# Changing a minibinder against a putative pre-16S rRNA nuclease

The starting design is a 69-residue helical minibinder. Its third helix lies across strands and loops of the target, a putative pre-16S rRNA nuclease from Gammaproteobacteria, while its fourth reaches toward the target's C-terminal region.

Target sequence: MRPTLTVLGFDFGMSRIGVAVGQSITRTASPLAIVGARDGIPAWQDLDEFIKQWQPSHLIVGEPINMDGSDSQMARLARKFARRIEARWHIPSEMVDERLTSAEARSLSDEVRVDDVAAVLITETWLASHQAQNPT

Starting design: MSEEERREAFIREALKAGVSRELAERYWREVGGDIDPNTSELEIRNIAYVYVGRDASNPEERYEFLRRQ

Structure prediction before any mutation:
């Protein structure tokens, strides 16, 4: 039997954070919200409520490294965010390279690719590549 | 949970999302066999929530539909 996983995915930003919920049985994700942040510090109450409601087994955070593979300031901040949420809720966090989205996802217009949809794309990338490995 | 209890939890969640009972029953037939019998009620509701959101004819249409919701 394959384990059933619910995950939350995050599109990190300094002023806004996109949030999505993903499911291993469906292999898809749905947008939940765009949560406010101040200097990368989220409105913790809003995120705490999502954790309580969905009880995810994994936290997925997009890693916006440069297209050439070099590190970026935003990628470093996203990794810091991932460490903070893992410590806060004691739920494993994982980074997803944002360059790895499907060709289908890359065809979406910028109007569709706002923060919560970006979190959907990040979450679905993780589901497609990591579910069979049962990340530790 | 018994299979009937899992089915009822799934359908209840799908109905809350505004899906007709007929469509919720179809969704259960499509996905229910993939759900581990030991799956908690919370996880059943999570599956139903995400499954309802995926029902679109193509991925681009799905993202645009979800965005407008």
């Amino acid at each position: 039997m394959r384990p059933t996983l619910t995950v939350l995915g995050f599109d990190f930003g300094m002023s806004r954070i996109g949030v999505a919920v993903g499911q291993s049985i469906t292999r898809t994700a749905s947008p939940l919200a765009i949560v406010g942040a101040r200097d990368g510090i989220p409105a913790w109450q809003d995120l705490d409520e999502f954790i309580k409601q969905w009880q995810p087994s994994h936290l997925i955070v997009g890693e916006p490294i440069n297209m050439d593979g070099s590190d970026s300031q935003m990628a470093r901040l996203a990794r810091k965010f991932a460490r903070r949420i893992e410590a806060r809720w004691h739920i494993p966090s994982e980074m997803v390279d944002e360059r790895l989205t499907s060709a289908e996802a890359r065809s979406l217009s910028d109007e569709v690719r706002v923060d919560d949809v970006a979190a959907v794309l990040i979450t679905e990338t993780w589901l497609a590549s990591h579910q069979a490995q049962n990340p530790t | 949970m018994s299979e009937e209890e899992r089915r009822e939890a799934f359908i209840r969640e799908a109905l809350k999302a505004g899906v007709s009972r007929e469509l919720a029953e179809r969704y259960w037939r499509e996905v229910g066999g993939d759900i581990d019998p030991n799956t908690s009620e919370l996880e059943i509701r999570n599956i139903a929530y995400v499954y309802v959101g995926r029902d679109a004819s193509n991925p681009e249409e799905r993202y645009e539909f979800l965005r407008r919701q």

On binder helix 3, N46 hydrogen-bonds to target T6 and the backbone of target W54, while I47, Y49 and V50 cover a patch that includes target V21, Q23 and I25. On helix 4, Y63 rests against target L108, V120 and L121.

All structures and outcomes here are computed predictions, untested by experiment. Each mutant alters the template, the best binder design so far.

## Mutant 1

Binder E60 touches target L108, and R67 touches target V114 and V117. What follows from changing E to K at position 60 and R to S at position 67?

Result: The mutant is predicted to bind about as well, and the template stays. K60 meets target V112, while S67 has no lasting contact, suggesting that the arginine's packing is dispensable.

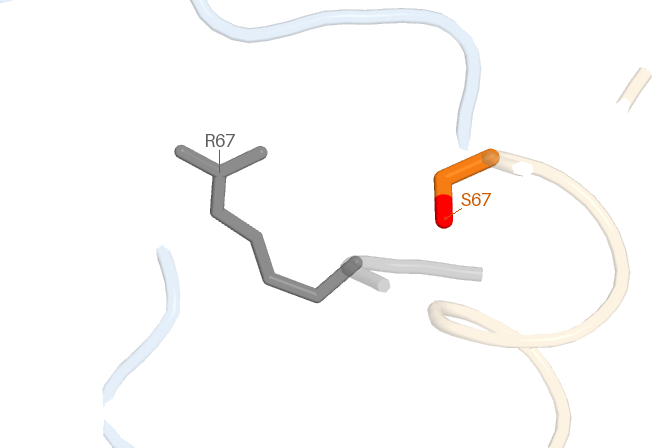
R to S at position 67, old binder overlaid on the new pose, with the old side chain gray and the new orange; target residues, otherwise blue, are too distant to appear. Here and below, any dashes link polar atoms that lie close in one sampled model; the text counts only contacts that most of the models share.

## Mutant 2

What happens with A to P at position 56, which has no steady target partner, and Y to R at position 63, whose tyrosine covers a hydrophobic patch and hydrogen-bonds to target E124?

Result: The calculation strongly favors this mutant, which becomes the template. Neither new residue holds onto the target, but the backbones of binder V50 and G53 gain hydrogen bonds to target S30. Releasing helix 4, or stiffening its start with proline, may let helix 3 settle better.

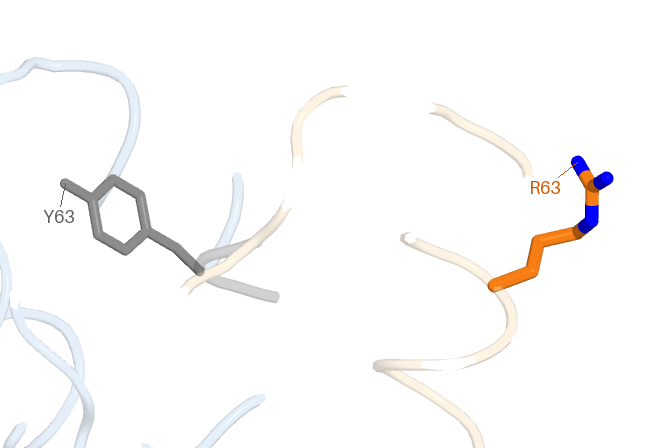
Y to R at position 63, old binder overlaid on the new pose, with no target residue near enough to draw.

## Mutant 3

Binder D36 touches target M1, E43 now hydrogen-bonds to target T6 and Q23, and I47 lies against target Q23 and I25. How do D to V at position 36, E to R at position 43 and I to V at position 47 fare?

Result: Predicted binding is far worse, and no reliable pose emerges. Charge reversal at 43 or reduced packing at 47 could be responsible.

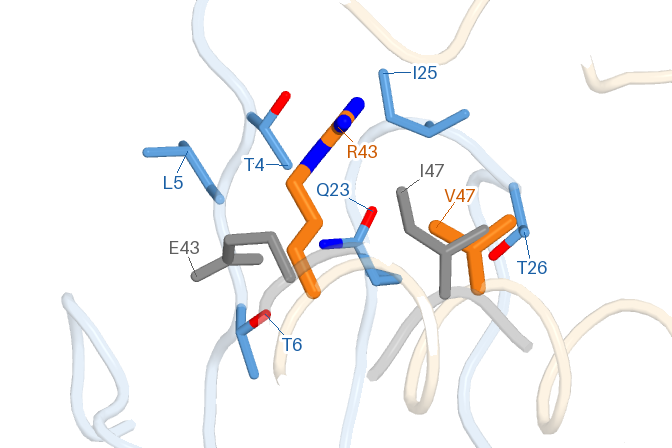
E to R at position 43 and I to V at position 47, overlaid on the earlier pose near target T4, T6, Q23 and I25.

## Mutant 4

Binder D36 touches target M1, N46 bridges target T6 and W54, and R54 contacts target T28 and S30. What comes of D to H at position 36, N to V at position 46 and R to N at position 54?

Result: The mutant is strongly disfavored and cannot be placed with confidence. Valine lacks asparagine's hydrogen-bonding amide, a plausible cause, though the other changes may contribute.

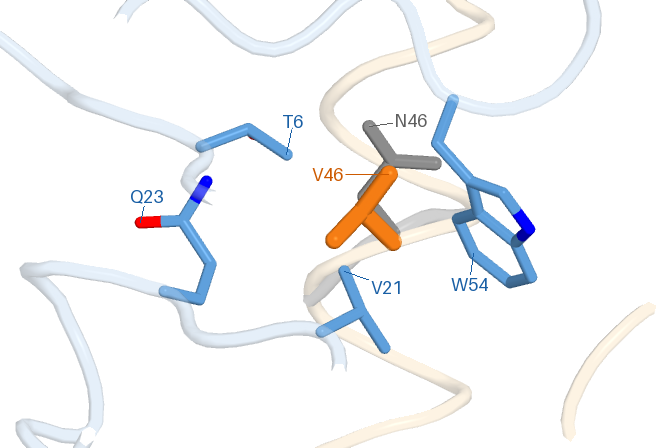
N to V at position 46, with target T6, V21, Q23 and W54.

## Mutant 5

What is the effect of D to W at position 36, beside target M1, and L to M at position 42, against target Q55?

Result: This pair is predicted to bind far worse. Both residues keep their partners, but the binder shifts, and its G53 and R54 backbones lose their hydrogen bonds to target S30. The new side chains may push helix 3 out of register.

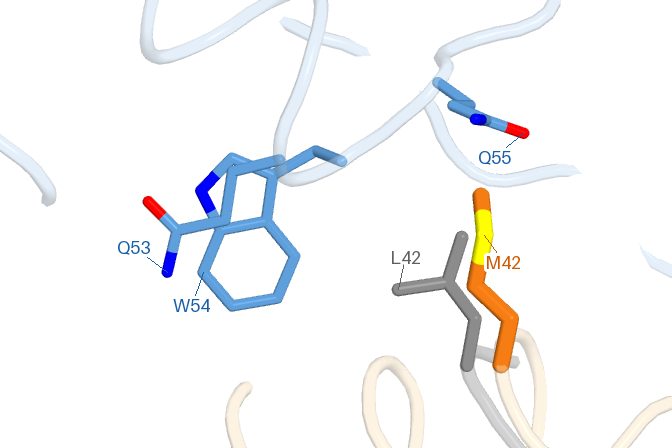
L to M at position 42, with target Q53, W54 and Q55.

## Mutant 6

Binder N46 bonds to target T6 and W54, and I47 rests on target Q23 and I25. What do N to W at position 46 and I to Y at position 47 do?

Result: The calculation strongly disfavors them and finds no dependable pose. Large rings probably crowd this closely fitting face, and the amide's hydrogen bonds are forfeited.

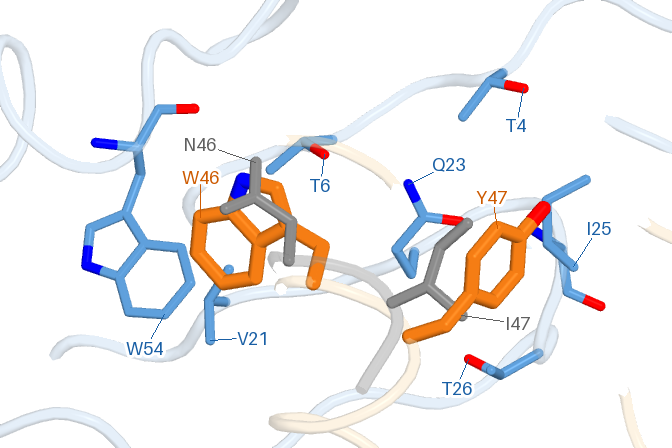
N to W at position 46 and I to Y at position 47, overlaid on the earlier pose near target T6, Q23, I25 and W54.

## Mutant 7

Binder P37 grazes target M1, while N46 links target T6 and W54. How does the design respond to P to M at position 37 and N to D at position 46?

Result: It is predicted to bind far worse, with its placement uncertain. Aspartate matches asparagine's shape but brings a charge and no side-chain donor, which may break the link. Losing proline could also loosen the loop.

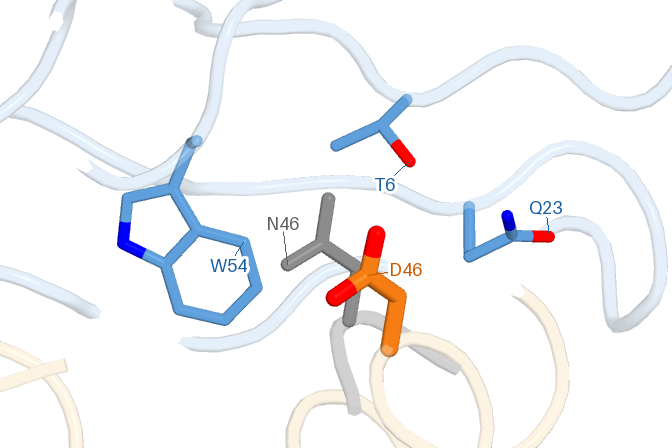
N to D at position 46, with target T6, Q23 and W54.

## Mutant 8

Binder D34 brushes target M1 and I25, while E61 and E64 lack stable partners. What about D to N at position 34, E to P at position 61 and E to D at position 64?

Result: The mutant is disfavored. N34 still brushes target I25, and binder R45 and L66 gain contacts, but E43 loses its hydrogen bonds to target T6 and Q23. Proline inside helix 4 may distort the binder.

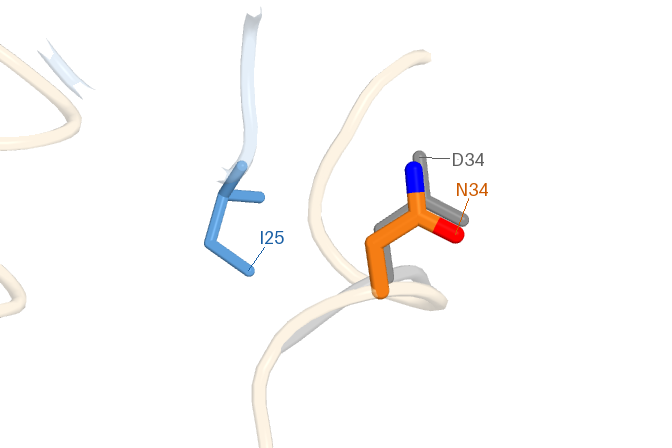
D to N at position 34, with target I25.

## Mutant 9

What follows from D to L at position 36, next to target M1, and I to R at position 47, against target Q23 and I25?

Result: Much weaker binding is predicted, without a trustworthy pose. A long, charged arginine probably suits the surface of target I25 less well than compact, nonpolar isoleucine, although the loop change may share the blame.

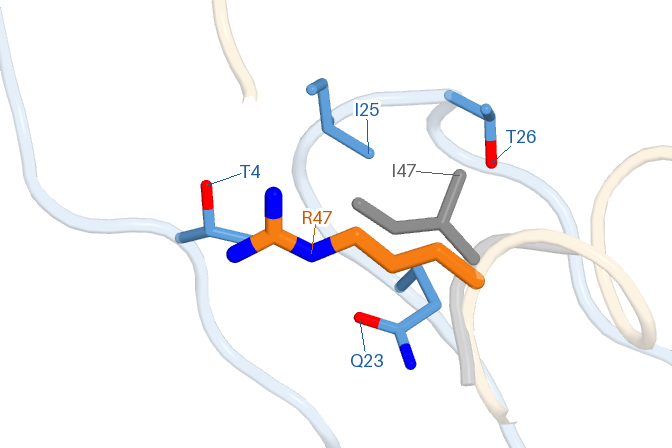
I to R at position 47, with target T4, Q23, I25 and T26.

## Mutant 10

Binder N46 engages target T6 and W54, and Y49 covers target V21, L32 and W54. How do N to L at position 46 and Y to L at position 49 fare?

Result: They are heavily disfavored, and no convincing complex forms. Leucine can reproduce neither the amide's hydrogen bonds nor the ring's broad surface, and either loss could matter.

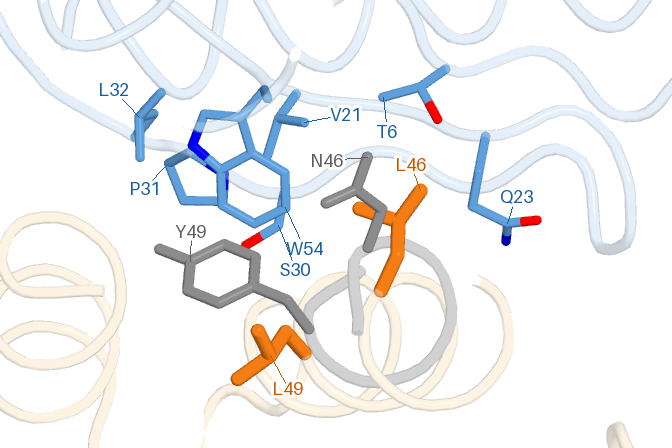
N to L at position 46 and Y to L at position 49, with target T6, V21, L32 and W54.

## Mutant 11

Binder P37 skims target M1, Y49 covers target V21, L32 and W54, and G53's backbone bonds to target S30. What happens with P to I at position 37, Y to F at position 49 and G to Q at position 53?

Result: The mutant is predicted to bind worse. F49 and Q53 preserve those contacts, while I37 has none and binder V50 leaves target G22. These small differences do not clearly explain the decline.

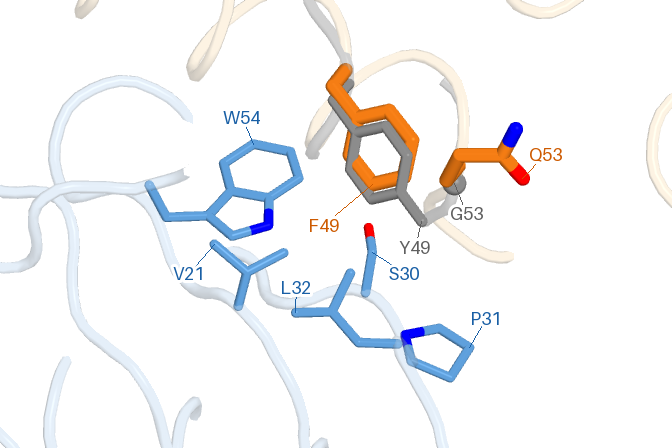
Y to F at position 49 and G to Q at position 53, with target V21, S30, L32 and W54.

## Mutant 12

Binder A14 has no steady partner, D36 touches target M1, and Y51 leans on target T26. What comes of A to L at position 14, D to N at position 36 and Y to V at position 51?

Result: The calculation strongly disfavors the combination. N36 gains a hydrogen bond to target R2's backbone, and binder R54 a salt bridge to target E124. However, V51 scarcely reaches target T26, and the G53 and R54 backbones release target S30, losses that may outweigh the gains.

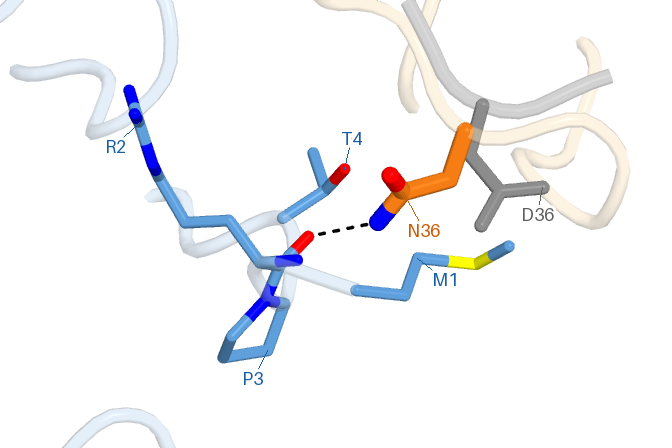
D to N at position 36, with target M1, R2, P3 and T4.

## Mutant 13

Binder N46 bonds to target T6 and W54, while D55 makes no lasting contact. What do N to H at position 46 and D to N at position 55 do?

Result: Predicted binding is worse. The pose moves, and N55 hydrogen-bonds to target A29 and E124, but H46 retains only packing against target W54. The new bonds apparently cannot replace those of N46.

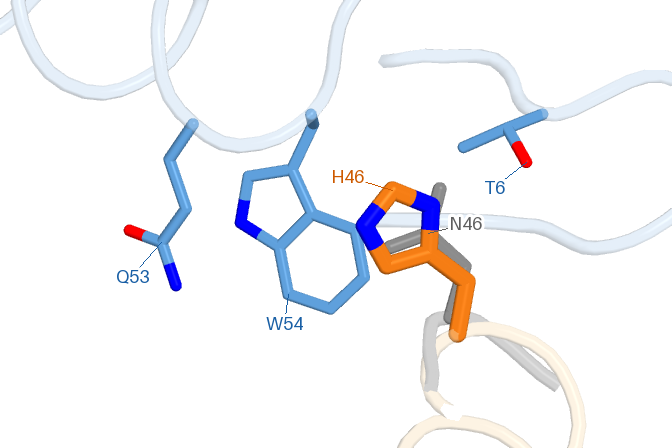
N to H at position 46, with target T6, Q53 and W54.

## Mutant 14

Binder P59, R62 and E64 have no stable target contacts in this template. What is the effect of P to W at position 59, R to Y at position 62 and E to D at position 64?

Result: The mutant is predicted to bind better and becomes the template. W59 lies against target P31 and V117, Y62 hydrogen-bonds to target S30, and binder R63 forms a salt bridge with target D116. The rings likely reconnect helix 4 by covering exposed surface, even as binder Y49 leaves target V21 and L32.

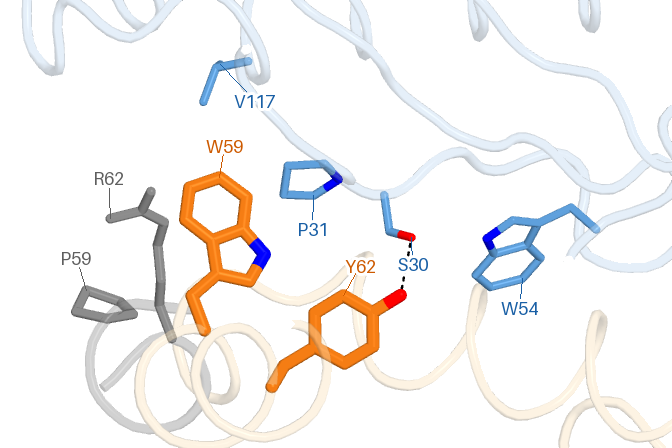
P to W at position 59 and R to Y at position 62, old binder overlaid on the new pose, with target S30, P31, W54 and V117.

## Mutant 15

Neither E3 nor A17, in binder helix 1, steadily touches the target. What about E to L at position 3 and A to I at position 17?

Result: The calculation favors the pair, which is carried into the template. Neither new residue engages the target, though binder Y62 now also rests on target P31. Better packing within the binder is possible, but the contacts offer little explanation.

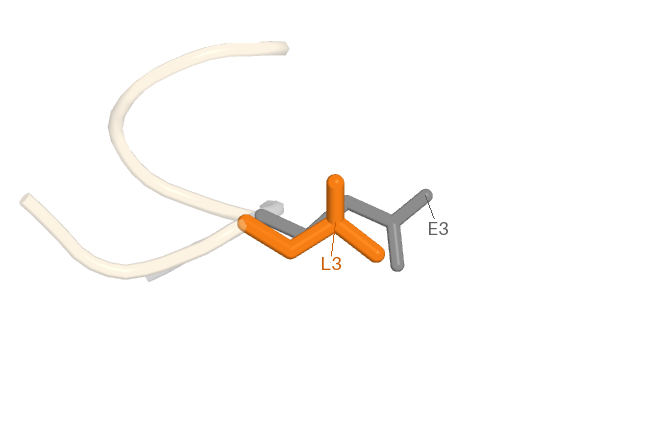
E to L at position 3, with no target residue close enough to show.

## Mutant 16

Binder I47 meets target Q23 and I25, and V50 nestles among target V21, G22, Q23 and A29. How do I to Y at position 47 and V to S at position 50 fare?

Result: Binding is predicted to be far worse, and the pose is unresolved. Small, polar serine probably underfills valine's site, while tyrosine may crowd its neighbors, as suspected in mutant 6.

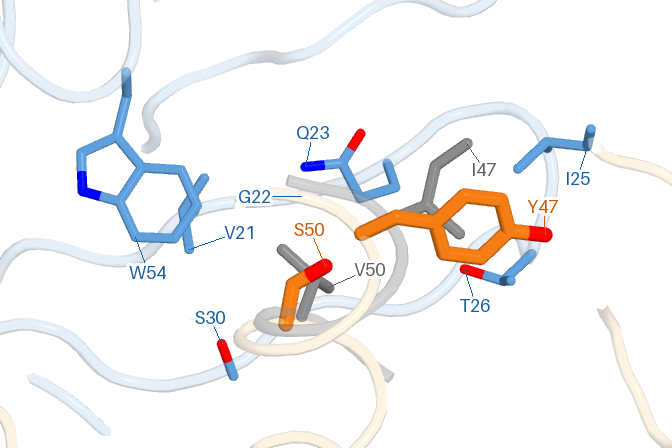
I to Y at position 47 and V to S at position 50, with target V21, G22, Q23 and I25.

## Mutant 17

Binder Y51 touches target T26, and R63 pairs with target D116. What follows from Y to L at position 51 and R to F at position 63?

Result: Predicted binding is essentially unchanged, so the template stays. L51 still reaches target T26, and F63 trades the salt bridge for packing against target P31. Binder Y62 loses its hydrogen bond to target S30 as the V50 and R54 backbones regain theirs, so the exchanges may balance.

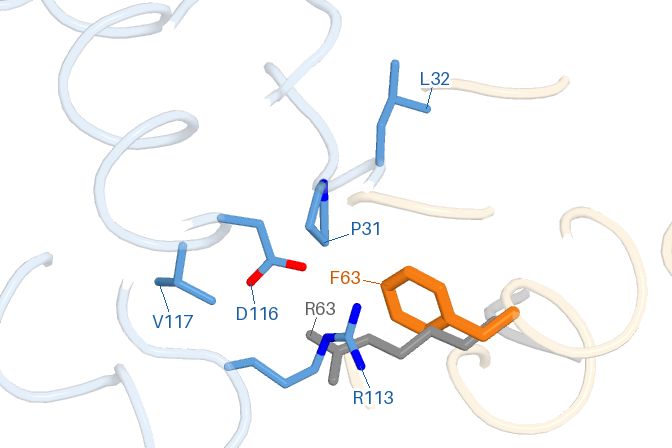
R to F at position 63, with target P31, L32, D116 and V117.

## Mutant 18

Binder I35 lightly touches target I25, and G53 grazes target S30 and P31. What happens with I to L at position 35 and G to S at position 53?

Result: The mutant is strongly disfavored. L35 settles against target I25 and S53's backbone bonds to target S30, but binder Y62 and R45 lose their hydrogen bonds to target S30 and Q53, respectively. A side chain at binder position 53 may disturb the fit, though the contacts hardly explain so large a drop.

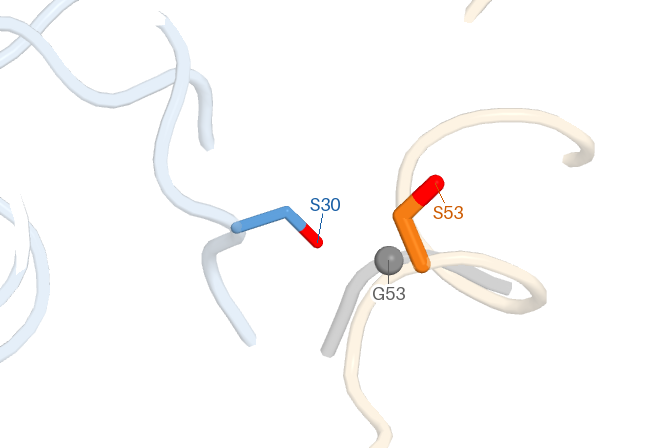
G to S at position 53, with target S30.

## What the target wants

The best design is mutant 15, predicted to bind far better than the start. It carries L3, I17, P56, W59, Y62, R63 and D64, accumulated through mutants 2, 14 and 15.

Final design: MSLEERREAFIREALKIGVSRELAERYWREVGGDIDPNTSELEIRNIAYVYVGRDPSNWEEYRDFLRRQ

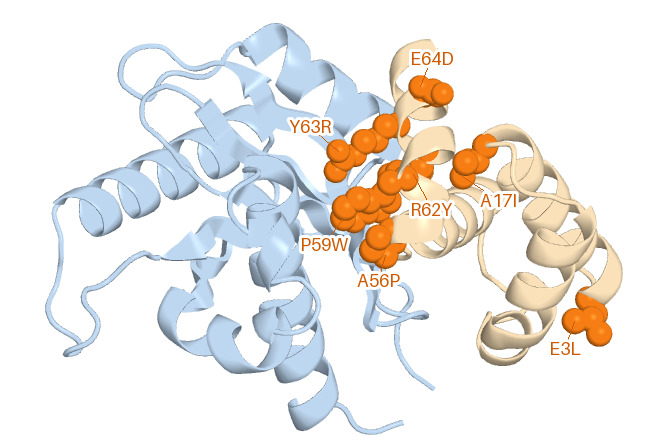
The final complex, target pale blue and binder pale orange, with side chains that differ from the start as orange spheres.

The predictions favor an interface carried by binder helix 3. It has a neutral amide at 46 to hydrogen-bond with target T6 and W54, branched nonpolar residues at 47 and 50 around target Q23, and an aromatic ring at 49 against target W54. Position 51 appears to accept tyrosine or leucine against target T26.

On helix 4, they favor aromatic residues at 59 and 62, covering target P31 and V117 and hydrogen-bonding to target S30. Position 63 appears to accept either arginine for a salt bridge or phenylalanine for packing.

The predictions argue against replacing binder N46 or I47, adding a side chain at 53, putting proline at 61, or giving up hydrogen bonds to target S30 without compensation. Every mutant replacing binder D36 is also disfavored, although it makes no firm contact in the final complex. Because all changes come in groups, these preferences for single positions remain inferences.